Scientist: A phenylalanine flanked by threonines marks a strand at the binding site on pullulanase-specific type II secretion system component B, from Klebsiella pneumoniae. The target sequence is: MDSDTLPPLRYSAHVYASLPEKRSIVLNGKAWTEGDSPLPNLVVEQIQQDVTIFSFNGTTFTLAALEDWPGGKIDEEPKEE

Our starting antibody Fv is: VH: EVQLVESGGGLVQPKGSLKLSCAASGFTDDTPAMNWVRQAPGKGLEWVARIRKKALKYATYYADSVKDRFTISRDDSQSMLYLQMNNLKTEDTAMYYCVRETLEIVSYLVTPVLDYWGQGTLVTVSA VL: DIQMTQSTSSLSASLGDRVTISCRASQDIKNNLNWYQQKPDGTVKVLIYYANNLHSGVPSRFSGSGSGTDYSLTISNLEQEDIATYFCQQFSNNSFTFGGGTKLEIK

Folding the sequences together gives this model.
């Protein structure tokens, strides 16, 4: 079990609002707000208008709104195929 | 424009206490994190403490040199950051800076940057 | 804890020179390394973030390089206003660590 590997995330909804408590995203069919942990060691840090900032195992990263995470390690350079 | 103004510095004896304040413009409960950084006379910069935003439950972090003696706190309704300093030592003598971080995104990675600094408040711990 | 070492504590150079300031981490920090400038009046500015990204408003004569444990800040065409102390800084485990600083003077 590789603890540095983030499983796939299906990112199907994104709601931005000026009030932080009104912001939400849907990952893997469930709604999450800032401060929530959708998976162990994965935290929703900030929902912005066009991206969401997460942390996972000490690494902070973004997903663009409604773009899925295919799985893999976050801190490795993406391989071009 | 972001402005940060520290106050509460002064002369204090060892084992004494002091509370620093920082008034911040544009400071809200959505401000990502706030920090204290200090600089002893003629020395380099030393990070002291960090406090996260409300959604992250105001989580706090401290340098080992101040752990259990210093407490960082924030009052979002008054746009204030605080540093309670207890059991002060001569090595705590420094200029104390209130510092607001921003998050910088590079491709998909993110790093906090210590982007906005106050002018500092001087704490002198001398017998 | 990660240690950050700037082995050169002070440096003198002439106007127009190219100057390189080094920073070494005690372990691989994966380019999560920022550079700061502190002017003689005490004001602090961010120069470079994530090893080689120029912060907004910073002159292009500043650049960053390196990877792994070894990083550098380069100042080309040194100007009088570049008299300052330069600090590297890493972030991990919700904590910041600064290098000891390199004071730059112009002869």
């Amino acid at each position: 079990m590789d603890s540095d590997t983030l499983p796939p995330l299906r990112y199907s909804a994104h709601v931005y609002a000026s009030l932080p408590e009104k912001r939400s995203i849907v990952l893997n069919g469930k709604a999450w707000t800032e401060g929530d942990s959708p998976l162990p060691n994965l935290v929703v840090e900030q929902i912005q208008q066009d991206v969401t900032i997460f942390s996972f195992n000490g690494t902070t990263f973004t997903l663009a709104a409604l773009e899925d995470w295919p799985g893999g390690k976050i801190d490795e350079e993406p391989k071009e195929e | 424009e972001v402005q940060l103004v520290e106050s509460g510095g002064g002369l204090v004896q060892p084992k004494g206490s002091l509370k620093l304040s920082c008034a911040a413009s544009g400071f809200t409960d959505d401000t990502p994190a706030m920090n204290w950084v200090r600089q002893a006379p003629g020395k380099g910069l030393e990070w002291v403490a960090r406090i996260r935003k409300k959604a992250l439950k105001y989580a706090t972090y401290y340098a080992d040199s101040v752990k259990d003696r210093f407490t960082i706190s924030r009052d979002d309704s008054q746009s204030m950051l605080y540093l309670q300093m207890n059991n002060l030592k001569t090595e705590d003598t420094a200029m104390y800076y209130c510092v607001r971080e921003t998050l910088e995104i590079v491709s998909y990675l993110v790093t906090p940057v210590l982007d906005y600094w106050g002018q500092g408040t001087l704490v002198t711990v001398s017998a | 804890d990660i240690q950050m070492t700037q082995s050169t504590s002070s440096l003198s150079a002439s106007l127009g020179d190219r100057v390189t300031i080094s920073c070494r981490a005690s372990q691989d920090i994966k380019n999560n390394l920022n550079w700061y400038q502190q002017k003689p009046d005490g004001t602090v500015k961010v120069l470079i973030y994530y090893a080689n990204n120029l912060h907004s408003g910073v002159p292009s004569r500043f650049s960053g390089s390196g990877s792994g444990t070894d990083y550098s800040l380069t100042i080309s065409n040194l100007e009088q206003e570049d008299i300052a102390t330069y600090f590297c800084q890493q972030f991990s485990n919700n904590s910041f660590t600064f290098g000891g600083g390199t004071k730059l003077e112009i002869k």

How should I read the results?

Colleague: Every structure and every change in binding comes from computer prediction, with nothing measured at the bench. H: and L: mark the antibody's heavy and light chains, each numbered sequentially, and unprefixed residues are the target's. Each variant is built on and compared with the reference, our best design so far.

Scientist: What do H:K53->T and H:L56->F do in CDR-H2?

Colleague: That variant ranks lower. H:K53 makes a salt bridge with E34 and a hydrogen bond to the E45 backbone, and the short, neutral threonine keeps neither. Phenylalanine rests against G35, V43 and E45, more contact than leucine makes, but apparently too little to compensate. L:K30 also stops packing against D75.

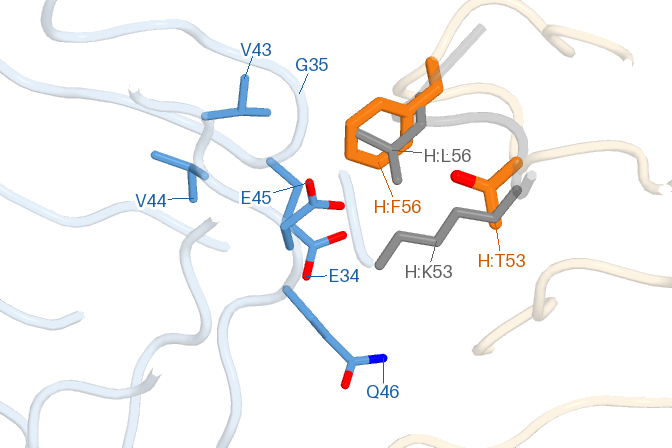
H:K53->T and H:L56->F near target E34, G35, V43 and E45, with old side chains gray, new ones orange and target residues blue. Throughout, dashed lines are the polar contacts of just the one model drawn; a bond that most other predictions lack is treated as absent in the text.

Scientist: And the same pair with H:S107->G in CDR-H3?

Colleague: It falls far behind in the prediction, with no dependable placement on the target. H:S107 only grazes T62, yet glycine is the sole difference from the previous variant. Its flexibility may unsettle the loop, at least alongside those mutations.

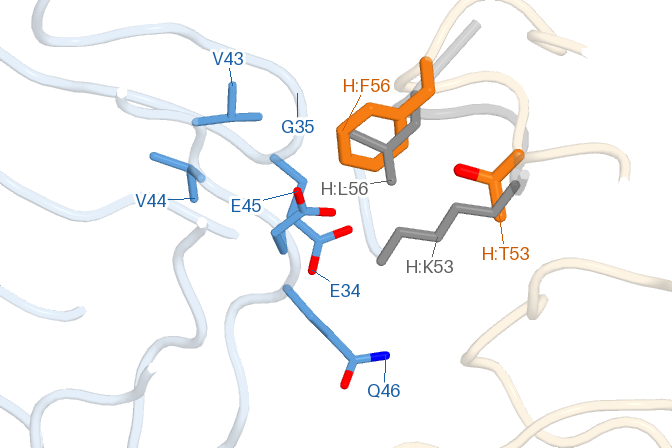
H:K53->T and H:L56->F beside target E34, G35, V43 and E45.

Scientist: What about H:L103->P, H:S107->Y and H:L109->F, all in CDR-H3?

Colleague: Predicted binding is much weaker. The original residues make only glancing contact: H:L103 with Q46 and I53, H:S107 with T62, and H:L109 with T59 through F61 and I74. The variant cannot be placed reliably. A proline and added aromatic bulk could distort the loop, but their effects are inseparable here.

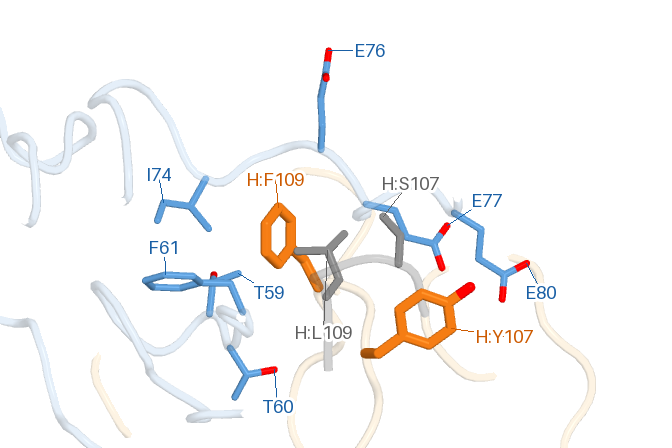
H:S107->Y and H:L109->F with target T59, T60, F61, I74 and E77.

Scientist: How do H:Y108->K and H:V110->I fare in that loop?

Colleague: They rank far lower. H:Y108 and H:V110 pair backbone to backbone with T62 and T60, like a neighboring strand. The tyrosine also lies against I74 and P78, and the valine against I53, T60 and F61. The variant's position is uncertain, so I can only infer that losing the ring, enlarging the valine, or both disturbs this fit.

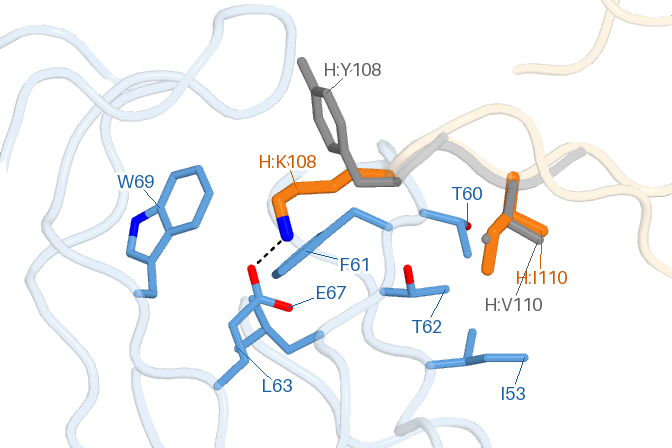
H:Y108->K and H:V110->I near target I53, T60, F61 and T62.

Scientist: Next, H:P112->K in CDR-H3 with L:N94->D in CDR-L3?

Colleague: This comes out ahead in the prediction and becomes the reference. The proline has no lasting target contact, whereas lysine forms a salt bridge with E45, an acidic strand residue already paired with H:R52. H:D30 loses its packing against P20, and H:Y108 against I74. The new bridge is a plausible explanation, though L:D94 may contribute without touching the target.

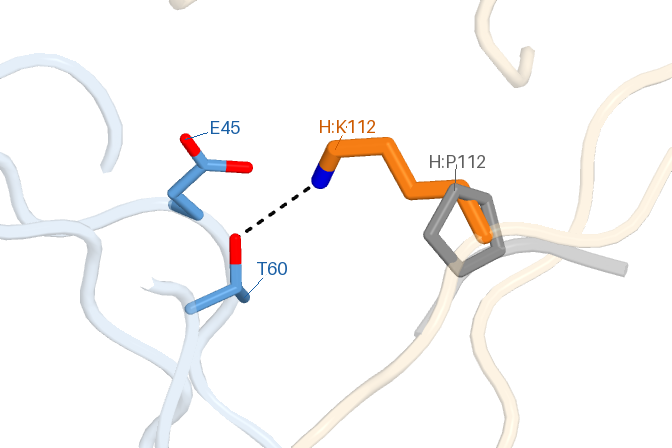
H:P112->K with target E45 and T60.

Scientist: With those kept, what of H:L56->E, H:L103->T and H:L109->D?

Colleague: The variant ranks much lower and has no trustworthy modelled position. H:L103 loses the leucine that lies against I53, while acids replace leucines skimming V43 and F61. Charged groups may be poorly suited to those nonpolar surfaces, especially with E45 and D75 nearby.

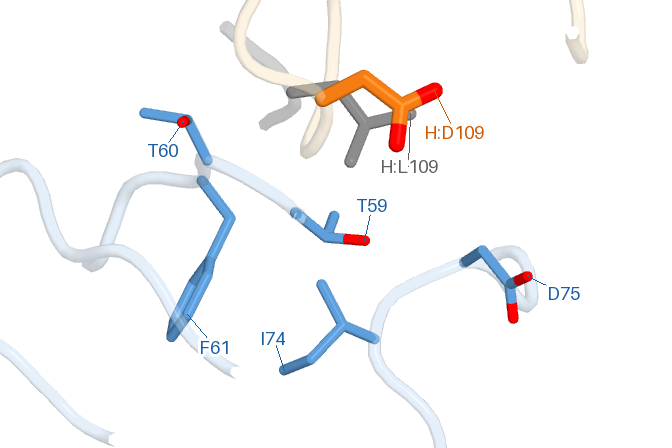
H:L109->D laid onto the earlier design's pose, near target T60, F61, I74 and D75.

Scientist: Suppose we make H:Y108->L and H:L109->F?

Colleague: It is predicted to bind more weakly. H:L108 keeps the backbone pairing with T62 and meets F61 and I74, but gives up tyrosine's hydrogen bonds to the I74 and E76 backbone and its contact with E77 and P78. H:F109 settles against I74, D75 and E77. Extra packing seems not to replace a ring that can also hydrogen-bond.

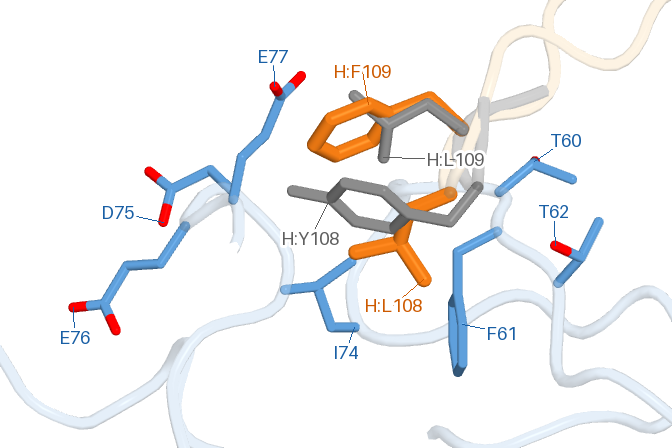
H:Y108->L and H:L109->F among target F61, T62 and I74 through E77.

Scientist: And H:K53->Y, H:A55->Y and H:V110->Q?

Colleague: They come out far behind in the prediction, with no credible arrangement to inspect. Bulky rings replace the lysine that bridges to E34 and the small alanine beside that residue, while a polar glutamine replaces the valine against I53 and F61. Any of these could be costly.

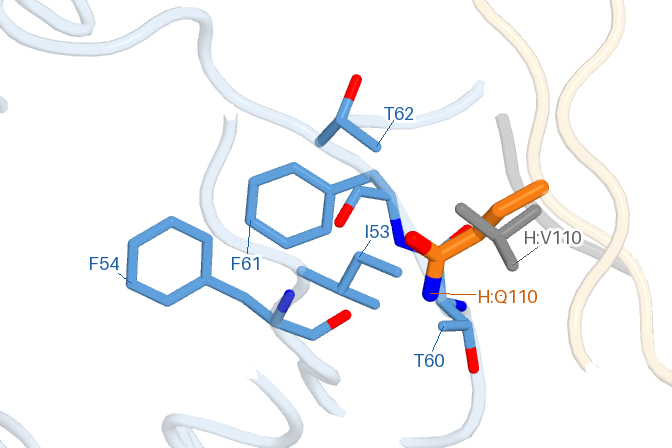
H:V110->Q laid onto the earlier design's pose, beside target I53, T60 and F61.

Scientist: What happens with H:D30->I in CDR-H1, plus H:R52->G and H:S107->I?

Colleague: The design ranks lower. H:D30 has a salt bridge with R23 and a hydrogen bond to Q46, whereas isoleucine just brushes P20. Glycine removes H:R52's bridge to E45. H:I107 gains contact with P78, but H:V110 leaves I53. The lost charge pairs probably outweigh both that gain and the relief of removing an acid near E34.

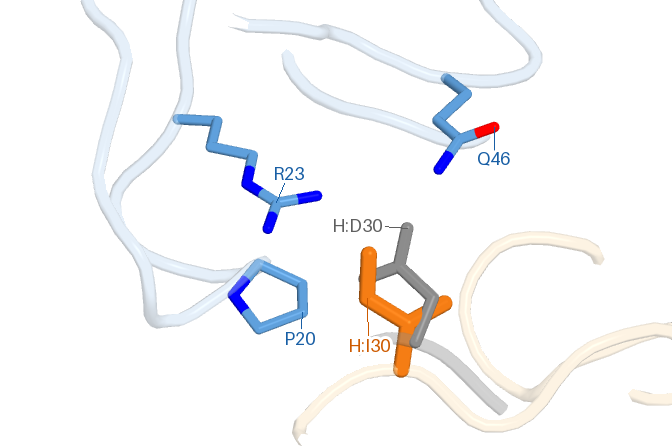
H:D30->I with target P20, R23 and Q46.

Scientist: How about H:L103->V and H:I105->H?

Colleague: Predicted binding is weaker. The shorter valine scarcely reaches I53, and histidine lies against I53 where isoleucine lay against T62. H:V110 loses I53 too, and H:Y108 trades E77 for I74. This patch of strands seems to prefer the original aliphatic shapes.

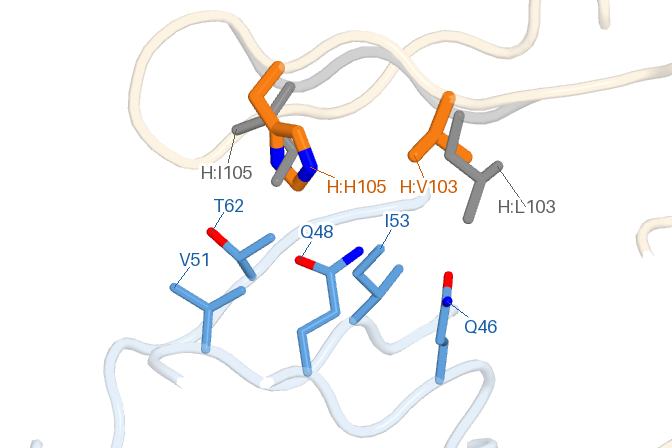
H:L103->V and H:I105->H near target V51, I53 and T62.

Scientist: Then H:Y108->H with H:K112->N?

Colleague: That pair comes out behind in the prediction. Histidine retains backbone pairing with T62 and a hydrogen bond to the I74 backbone, but loses tyrosine's reach to E76, E77 and P78. Asparagine drops the E45 salt bridge and only skims T60, and H:V110 again loses I53. Shorter reach and lost charge could both matter.

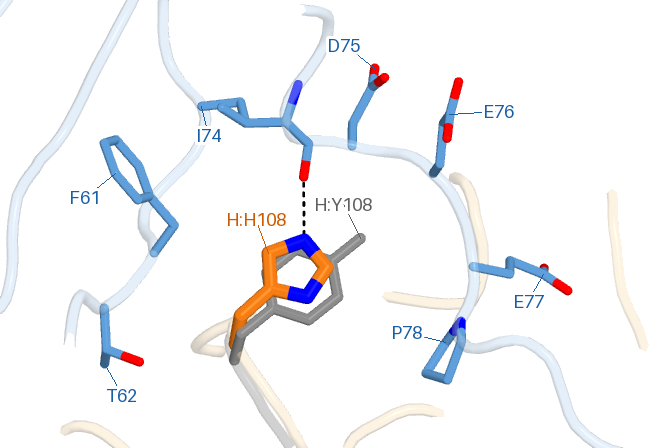
H:Y108->H beside target T62 and I74 through P78.

Scientist: What do H:L103->K and H:V110->I give?

Colleague: A far lower ranking, and no reliable placement. Both original residues lie against I53, a nonpolar neighbor unlikely to suit lysine. Isoleucine at H:110 has now appeared in separate variants that fall far behind, hinting at limited room, though it never appears alone.

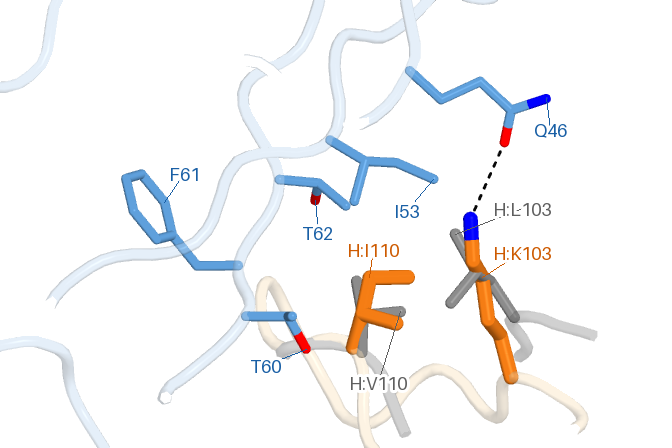
H:L103->K and H:V110->I around target I53, T60 and F61.

Scientist: And H:T31->D in CDR-H1, L:N32->H in CDR-L1 and L:F91->T in CDR-L3?

Colleague: The variant is predicted to bind more tightly, so all three join the reference. None has steady target contact before or after, so direct contacts don't explain the gain. Elsewhere, H:Y108 shifts its hydrogen bonding from the I74 and E76 backbone to that of D75, H:L109 meets E76, and H:D30 no longer crowds the like-charged E34. The mutations may act indirectly on how the loops sit.

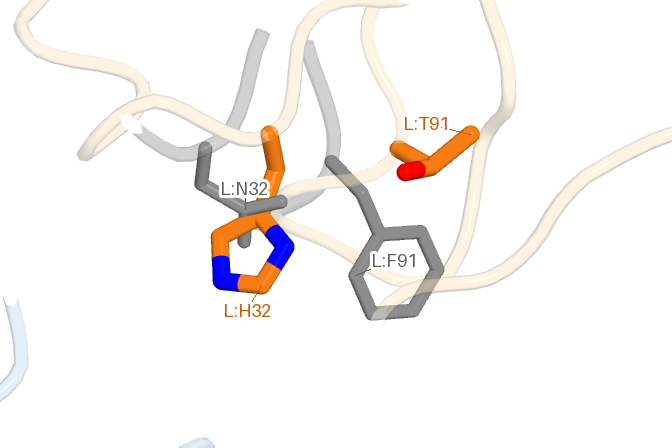
L:N32->H and L:F91->T, with no target residue close enough to draw.

Scientist: From there, what about H:I105->F and H:K112->S?

Colleague: It ranks far lower. Phenylalanine keeps T62 and adds I53, while serine makes no lasting contact. In this reference H:K112 merely grazes T60, so a lost salt bridge is not the explanation. H:Y108 reverts to its earlier hydrogen bonds, H:L109 leaves E76, and H:D30 nears E34 again. Added bulk or reduced positive charge may undo the newer arrangement.

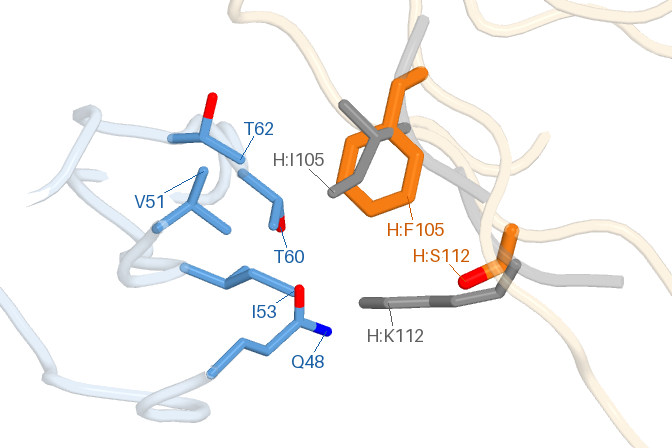
H:I105->F and H:K112->S with target I53, T60 and T62.

Scientist: How do H:D29->G, H:A55->S and H:Y108->E compare?

Colleague: They are predicted to bind much more weakly. Position H:29 remains at the fringe near S18 and R23, and H:S55 touches E34 as alanine does. The clearest change is at H:108, where glutamate keeps the T62 backbone pairing but loses the packing and hydrogen bond with D75. An acid beside that acidic loop is the likeliest cause, though unproven.

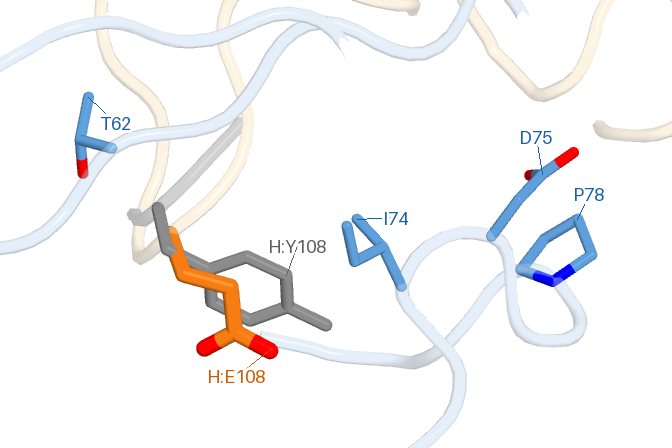
H:Y108->E near target T62, I74, D75 and P78.

Scientist: What of H:D29->F, H:S107->P and the reversion L:H32->N?

Colleague: That combination lands far behind in the prediction. The light contacts of H:D29 and H:S107 vanish, and L:32 stays clear of the target. H:D31 gains a salt bridge with R23, but H:Y108 loses a hydrogen bond to T62, H:L109 leaves E76, and L:K30 loses its salt bridge to E76. Proline may constrain the backbone next to H:Y108 unfavorably.

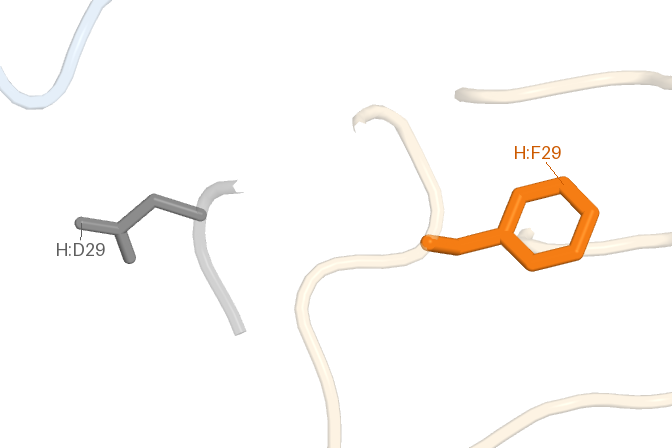
H:D29->F with the old binder laid onto the new pose, and no target residue close enough to draw.

Scientist: And H:A55->H, H:L56->E and L:K30->H?

Colleague: The variant ranks much lower, and where it sits is unresolved. Histidine adds bulk beside E34, glutamate brings negative charge near E45, and the mostly neutral L:H30 replaces the lysine paired with E76. Each plausibly fits this acidic surface less well.

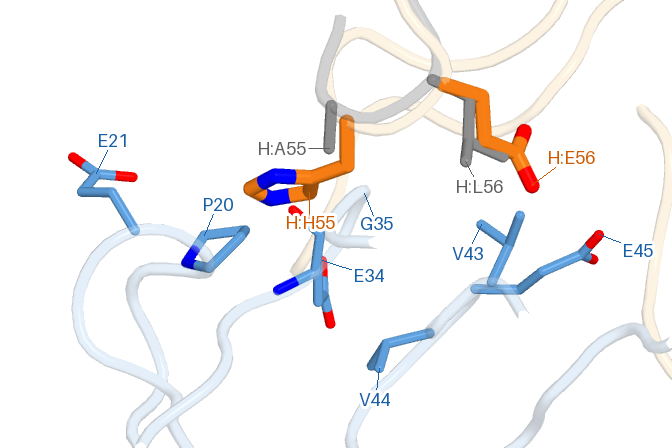
H:A55->H and H:L56->E laid onto the earlier design's pose, near target E34, G35, V43 and E45.

Scientist: Which design is best overall?

Colleague: The one carrying H:T31->D, H:P112->K, L:N32->H, L:F91->T and L:N94->D. It ranks far higher than the start, and its interface is confidently predicted. Its sequence is: VH: EVQLVESGGGLVQPKGSLKLSCAASGFTDDDPAMNWVRQAPGKGLEWVARIRKKALKYATYYADSVKDRFTISRDDSQSMLYLQMNNLKTEDTAMYYCVRETLEIVSYLVTKVLDYWGQGTLVTVSA VL: DIQMTQSTSSLSASLGDRVTISCRASQDIKNHLNWYQQKPDGTVKVLIYYANNLHSGVPSRFSGSGSGTDYSLTISNLEQEDIATYFCQQTSNDSFTFGGGTKLEIK

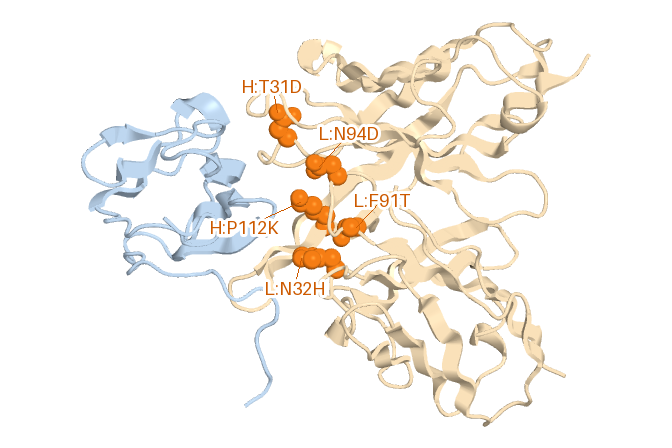
The final complex, with the target pale blue, the binder pale orange and side chains that differ from the start as orange spheres.

Scientist: So what does this target want from a binder?

Colleague: The predictions favor a CDR-H3 that pairs its backbone with T60 and T62. That goes with a compact valine at H:110 against I53 and F61, isoleucine at H:105 against T62, and a tyrosine at H:108 that both packs and hydrogen-bonds along the loop around D75. Leucines at H:103 and H:109 complete the nonpolar set.

Around that core they favor positive charge facing the target's acids: H:R52 at E45, H:K53 at E34 and L:K30 at E76, with a small H:A55 beside E34. Lysine also stays at H:112, although its salt bridge does not persist. Positions away from the target can help too.

They disfavor acids at H:56, H:108 and H:109, extra bulk at H:55, H:105 and H:110, and glycine or proline at H:107. Since the mutations come in groups, these are patterns across variants, with the share of any single residue largely unsettled.